Interviewer: The target is methyltransferase-like protein 5 from Euryarchaeota: MNLRHLEMRLERLAGFERPTTRLEQYQTPAPVAARLLHHAAMQGAIEGRVVSDLGCGTGILACGAALLGASPVTGIDIDPAAIAVARRNAETLGVSVEFLVADVRDPGVDWAGLACDTVVMNPPFGAQKAHADRPFIDRALELAGEVYGIFNEGSTPFVAAYTEGRATVEEVIRCAFPMKRTFAHHRKDRVDITVEVIHLRRI

The starting nanobody, numbered sequentially, is: QVQLQESGGGLVQPGGSLRLSCAASGSISSSYIYGWYRQAPGKQRELVAAIRFKDYKNYADSVKGRFTISRDNAKNTVYLQMNSLKPEDTAVYYCTAFDIRSSEQYWGQGTQVTVSS

Backbone model:
């Protein structure tokens, strides 16, 4: 499946029904999700691999990984309402994904048993709680040797410093996407959103 | 609810081998991750090996190359083949099943493995 076809498949997925600011809930834009997954797939990190999506929300990364031939795929999110939407999205795409309602910080989850080949994630940046992304990075490196995460523009120096001695930053892809303002009268108003897709390899 | 029963523990000399078995009964799910944990006196329980859907397996670093987890779906039984045993492998070994969908973890009663001259 090429990048454009993957993006088109992901564009049709349902988003959050009642998003909360406290959880930093927004659906990963389909172009960003497709770019991460296509890049990871070209590196051999997806097809035939065991993949986990940490903080999966409505499941766009998990479902996309399954579309590209990952198996098994596990989506993990603290919000059971998001997981309910994610299950429906998996059904819409005709893919098999196991979903776990859990906090990535919860030591009661059998994280060792959930070890996998690759983690994909769009963790919270910390707009509501400082350092909210750190538990996701820590868990991801515990689970997998290959990690692909979506971060705000400018995050690479922090991620490199935070993971020093535990992982190497293998690649950074800057993704700039025009976003039309919902209330723009003439659709000429837009704001570019830039994120960094960061590939970490565990040492 | 799944019930787990371990067997195959015992006393063995260093360098020896044991095969642990875990018979699962009751409600069996394809979403279960089966595993072996061990706990030595005074230490925290630690993962030894796990096996999940499509026979994806993972091992603690301390046992890689010596221990092999496997399963027989017809018998609903999970095995841990332990070779080249060392005194530091002495522990109570517990079979577990973790249901991804319900986040429930089930434990067996444990079987003692003692590696001693």
């Amino acid at each position: 499946m090429n990048l454009r076809h993957l993006e088109m498949r992901l564009e049709r997925l349902a988003g959050f029904e009642r998003p909360t600011t406290r959880l930093e809930q927004y659906q990963t834009p389909a172009p960003v999700a497709a770019r991460l997954l296509h890049h990871a797939a070209m590196q051999g990190a997806i097809e035939g691999r065991v993949v986990s999506d940490l903080g999966c929300g409505t499941g766009i990364l998990a479902c996309g990984a399954a579309l590209l031939g990952a198996s098994p795929v596990t989506g993990i999110d603290i919000d059971p309402a998001a997981i309910a939407v994610a299950r429906r999205n998996a059904e819409t795409l005709g893919v098999s994904v196991e979903f776990l309602v859990a906090d990535v910080r919860d030591p009661g989850v059998d994280w060792a048993g959930l070890a996998c080949d690759t983690v994909v994630m769009n963790p919270p940046f910390g707009a509501q709680k400082a350092h909210a992304d750190r538990p996701f990075i820590d868990r991801a490196l515990e689970l997998a040797g290959e990690v692909y995460g979506i971060f705000n523009e400018g995050s690479t120096p922090f991620v490199a410093a935070y993971t020093e001695g535990r992982a190497t930053v293998e690649e950074v892809i800057r993704c700039a996407f025009p976003m039309k303002r919902t209330f723009a009268h003439h659709r000429k108003d837009r704001v570019d959103i830039t994120v960094e897709v960061i590939h970490l390899r565990r040492i | 609810q799944v019930q787990l029963q371990e067997s195959g523990g015992g006393l063995v000399q260093p360098g020896g081998s044991l095969r642990l078995s875990c018979a699962a009964s009751g409600s069996i799910s394809s979403s279960y991750i089966y595993g072996w944990y061990r706990q030595a006196p005074g230490k925290q329980r630690e993962l030894v090996a796990a096996i999940r859907f499509k026979d994806y397996k993972n091992y603690a670093d301390s046992v890689k190359g010596r221990f092999t987890i496997s399963r027989d779906n017809a018998k609903n039984t999970v095995y841990l083949q332990m070779n080249s045993l060392k005194p530091e492998d002495t522990a109570v070994y517990y079979c577990t099943a973790f249901d991804i969908r319900s986040s429930e973890q089930y434990w067996g009663q444990g079987t003692q493995v003692t590696v001693s001259s």

Designer: Every structure and outcome here is computed, with nothing measured in a lab.

Interviewer: What does S103Y do in the binder's CDR3?

Designer: It is computed to be strongly unfavorable. S103 only grazes target L100, V101 and V109, and with tyrosine the binder has no reliable placement. There may be too little room for a large ring.

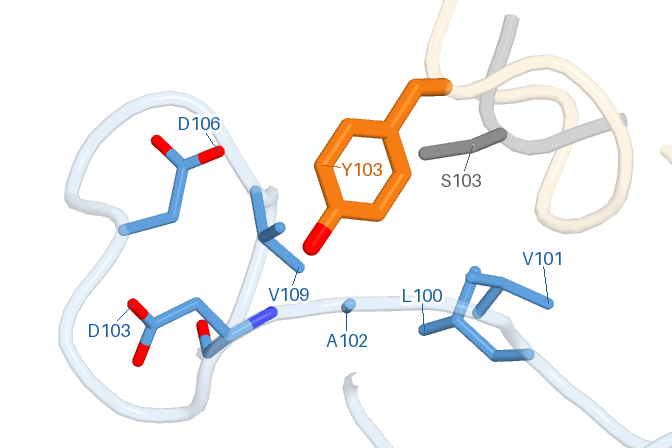
S103Y, with the old side chain gray, the new one orange, and target residues including L100, V101 and V109 blue. Each close-up shows one of several predicted models, with close polar atoms joined by dashes; the description keeps to bonds found in a majority of the models.

Interviewer: And Y56L, in CDR2?

Designer: That is also computed to be highly unfavorable. Y56 rests against target V50, while the leucine variant's binding mode is uncertain. Leucine is hydrophobic too, so the ring's reach or flat shape may be what matters.

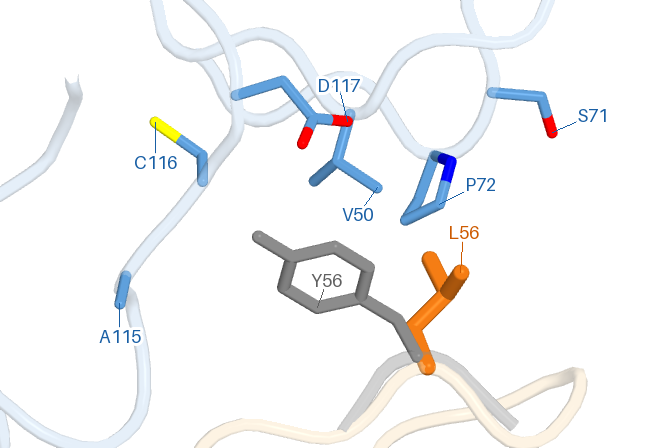
Y56L overlaid on the parent's pose, near target V50 and P72.

Interviewer: How about I100L+R101E, in CDR3?

Designer: The pair is computed to be very unfavorable. Binder I100 lies against target L100 and L114, and R101 brushes target R87, E98 and F99. No dependable pose emerges afterward. The new glutamate might repel target E98, but this variant cannot separate the edits.

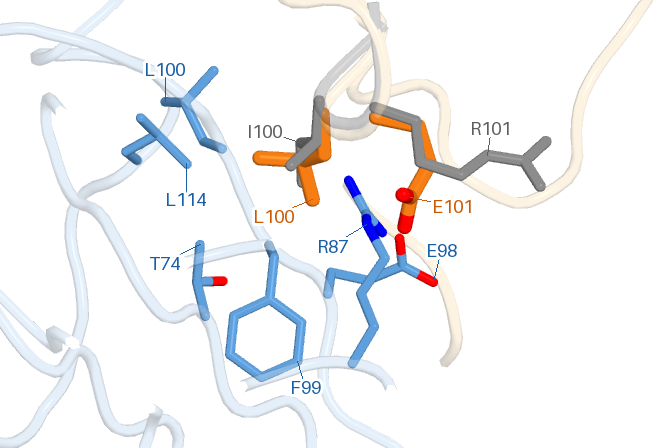
I100L+R101E overlaid on the parent's pose, near target R87, E98, L100 and L114.

Interviewer: What comes of N58R+Q105S?

Designer: This is computed to be favorable, and it becomes the parent. In CDR2, N58 hydrogen-bonds to the backbone of target A112, whereas R58 just reaches target A115. In CDR3, Q105 packs against and hydrogen-bonds to target D110, whereas S105 only skims target G108. Trading hydrogen bonds for faint contacts does not explain the gain.

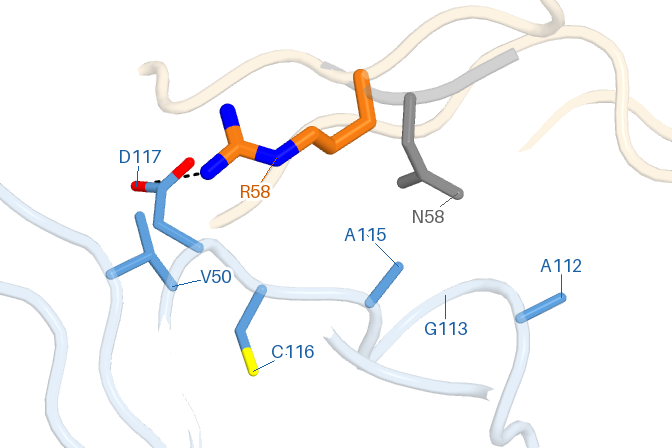
N58R, with target A112, A115 and D117.

Interviewer: What happens with R52K+F98Y?

Designer: Together they are computed to be sharply unfavorable. R52 in CDR2 leans on target P72 and hydrogen-bonds to target T74, while F98 in CDR3 packs against target V109 and D110. The variant cannot be placed reliably. Both edits look conservative, but lysine lacks arginine's broad hydrogen-bonding group, and tyrosine adds a hydroxyl that needs room. Either could be responsible.

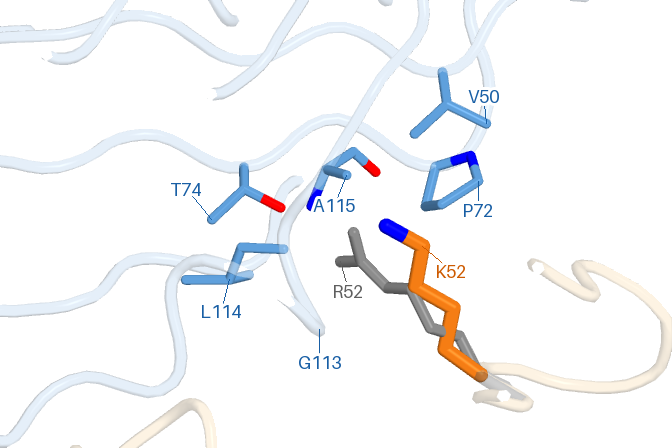
R52K overlaid on the parent's pose, near target P72 and T74.

Interviewer: And S31I+R101Y?

Designer: That combination is computed to be markedly unfavorable. S31 in CDR1 lightly touches target E98. Binder R101 forms a salt bridge with that glutamate, despite sitting near the positive target R87. The new contacts are uncertain, but losing the bridge may cost more than relieving the repulsion gains.

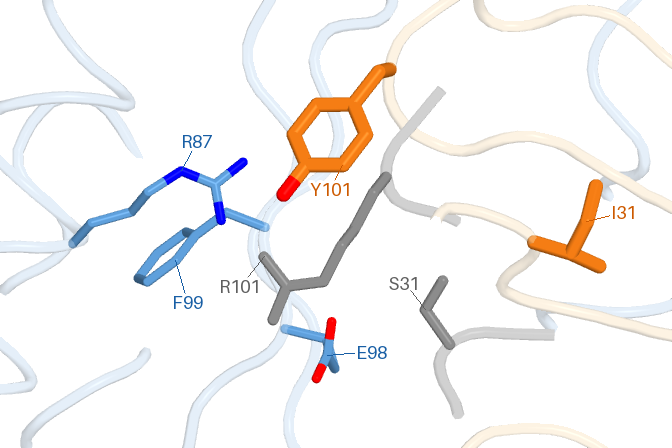
S31I+R101Y, with target R87, E98 and F99.

Interviewer: What about I33H, in CDR1?

Designer: It is computed to be favorable and is carried forward. I33 packs against target G113 and L114, while H33 hydrogen-bonds to target E98. Elsewhere, binder R52 gains a salt bridge with E98 and binder F53 gains packing against target P72 and S96, though binder I100 loses its packing against target L114. Histidine seems to help organize polar contacts around the glutamate.

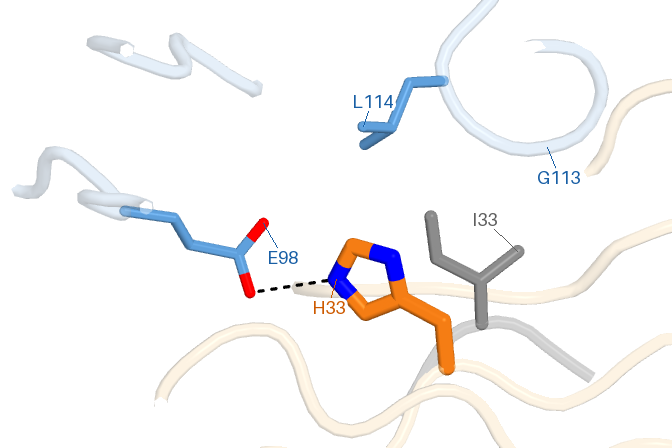
I33H, with target E98, G113 and L114.

Interviewer: How does R52Y+F53R fare, in CDR2?

Designer: It is computed to be strongly unfavorable. R52 bonds to target T74 and E98, and F53 covers target P72, S96 and E98. The variant has no trustworthy pose, which suggests that an arginine one position along cannot stand in for R52.

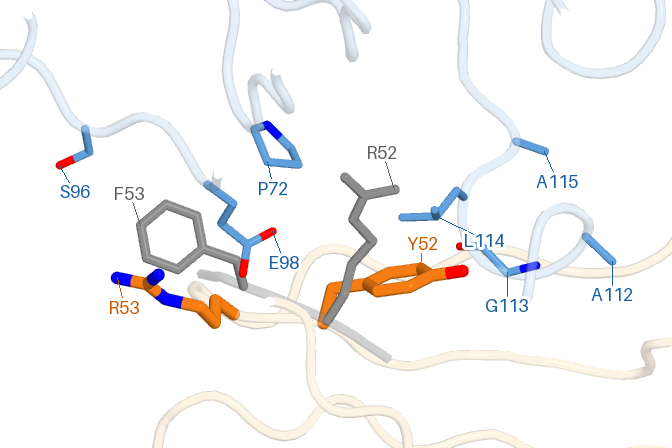
R52Y+F53R overlaid on the parent's pose, near target P72, S96 and E98.

Interviewer: And I100L+E104K, in CDR3?

Designer: This variant is computed to be favorable, making it the new parent. Binder residue 100 shifts its packing from target L100 to target E98, while binder residue 104 has no consistent contact before or after. S103 gains a hydrogen bond to the backbone of target V101, and K54 loses one to target S71. The charge reversal might suit this acidic site from a distance, but neither edit can be credited alone. Since leucine is tolerated here, R101E looks the likelier problem in I100L+R101E.

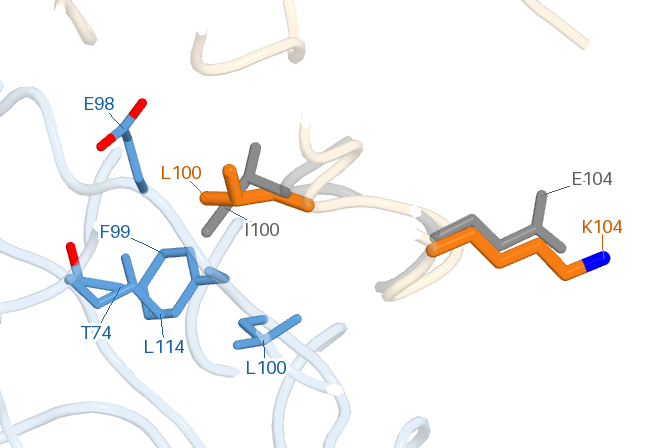
I100L+E104K, with target E98, L100 and L114.

Interviewer: What does F53V+K54S do in CDR2?

Designer: It is computed to be favorable, so both edits join the parent. F53 packs against target S96 and E98, whereas V53 merely grazes E98. Binder residue 54 swaps faint contacts with target S71 and S96 for faint ones with P72 and E98. Meanwhile R52 gains packing against target L114 and hydrogen bonds to the backbone of target L114 and A115. Smaller neighbors may let the arginine settle in more fully.

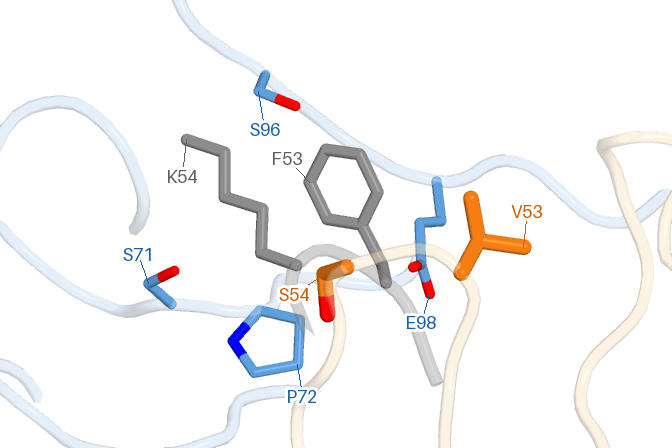
F53V+K54S, with target S71, P72, S96 and E98.

Interviewer: What about H33Y?

Designer: This edit is computed to be very unfavorable. Tyrosine packs against target L114 but gives up histidine's hydrogen bond to target E98. Isoleucine also offers packing without that bond, so the polar contact appears to be what counts here.

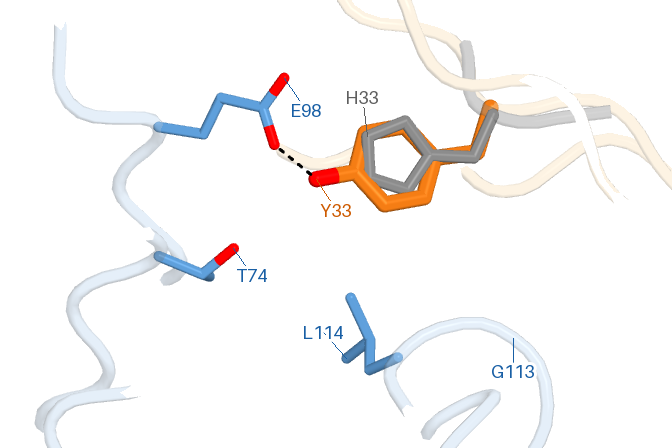
H33Y, with target E98 and L114.

Interviewer: And R52Y+L100I?

Designer: They are computed to be highly unfavorable. R52 now engages target P72, T74, E98, L114 and A115, and binder L100 rests against target L100. With both changed, the binder's position is unresolved. Tyrosine cannot reproduce arginine's charge and multiple hydrogen bonds, the likelier cause given that earlier parents tolerate I100.

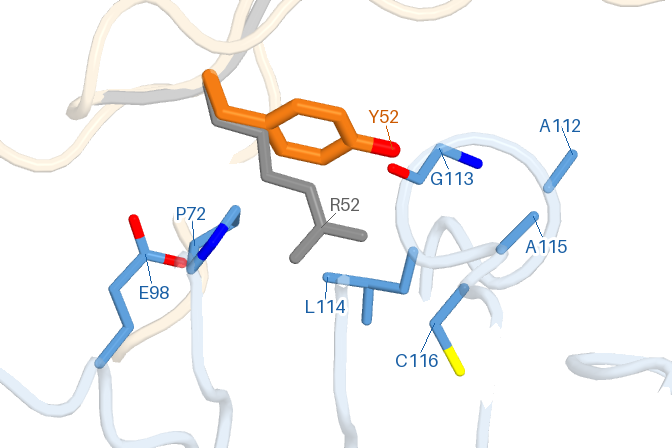
R52Y overlaid on the parent's pose, near target P72, E98, L114 and A115.

Interviewer: What happens with R52S+S54Y?

Designer: This too is computed to be strongly unfavorable, with no reliable pose. Serine is too short to span R52's contacts. Where S54 only brushes target P72 and E98, tyrosine may also crowd the loop.

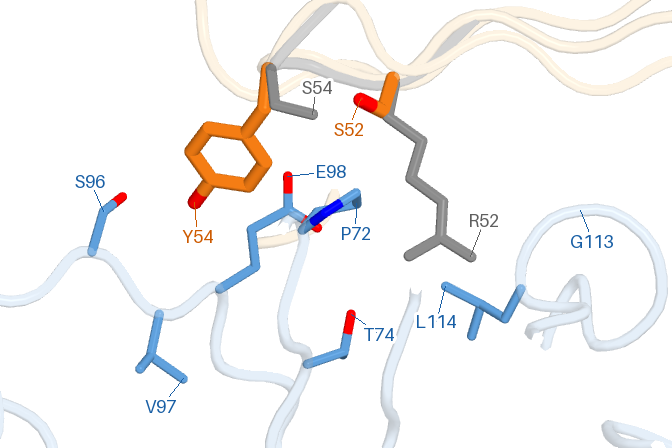
R52S+S54Y overlaid on the parent's pose, near target P72, T74 and E98.

Interviewer: How about S54N+L100T?

Designer: By a wide margin, it is computed to be unfavorable. N54 keeps only a light touch on target P72, binder residue 100 moves its packing from target L100 to E98, and R52 loses its salt bridge with target E98. A similar packing shift accompanies the favorable I100L+E104K, so the lost bridge or threonine's smaller hydrophobic surface seems a better explanation.

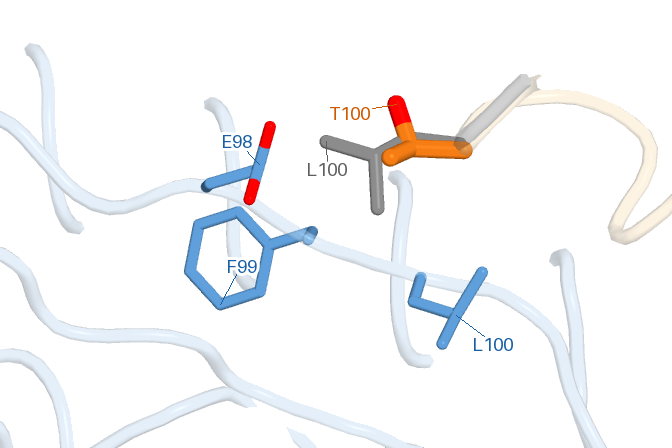
L100T, with target E98, F99 and L100.

Interviewer: And V53I?

Designer: It is computed to be about neutral, and the parent keeps valine. Both side chains only skim target E98, so the extra carbon appears to add little.

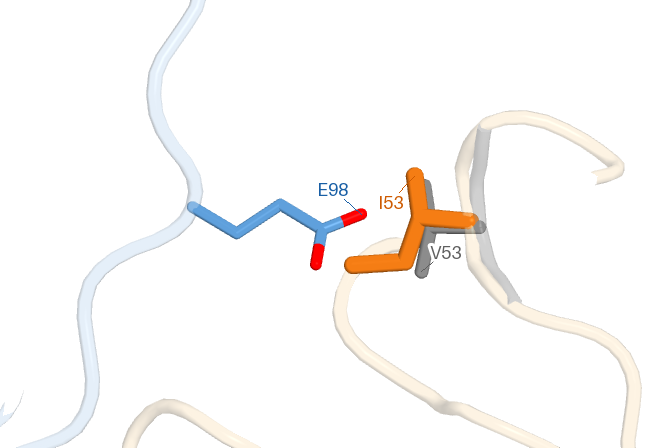
V53I, with target E98.

Interviewer: Which design comes out best overall?

Designer: The one carrying I33H+F53V+K54S+N58R+I100L+E104K+Q105S. Against the start it is computed to be strongly favorable, and its interface is predicted with confidence. Its sequence is: QVQLQESGGGLVQPGGSLRLSCAASGSISSSYHYGWYRQAPGKQRELVAAIRVSDYKRYADSVKGRFTISRDNAKNTVYLQMNSLKPEDTAVYYCTAFDLRSSKSYWGQGTQVTVSS

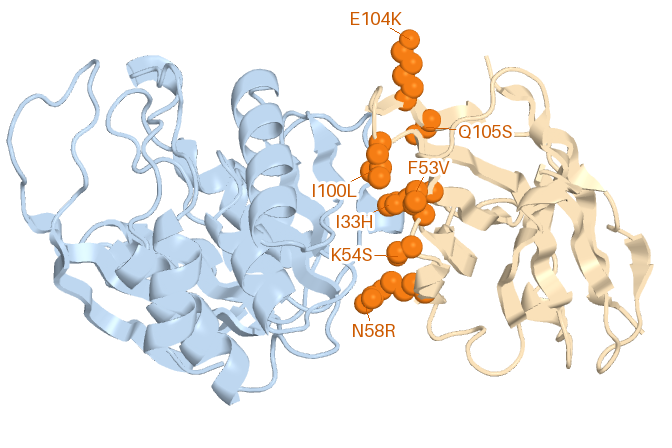
The whole final complex, with the target pale blue, the binder pale orange, and side chains that differ from the start as orange spheres.

Interviewer: What does this target want from a binder?

Designer: The predictions favor a polar center around target E98, with binder H33 supplying a hydrogen bond and R52 a salt bridge. That arginine also bonds to target T74 and the backbone of L114 and A115, and it appears best served by modest side chains at binder positions 53 and 54.

Around that center, they favor aromatic and aliphatic packing: binder Y56 on target V50 and P72, binder F98 on target L100, V109 and D110, and binder L100 on target L100. Binder R58 pairs with target D117, and the small S103 bonds to the backbone of target V101. In the framework, Y37 hydrogen-bonds to target D110 and L47 rests on target A112, though no variant tests either.

They argue against tyrosine at binder positions 33 or 103 and leucine at 56. Replacing R52 or R101, or putting threonine at 100, also looks costly, although that evidence comes only from paired edits.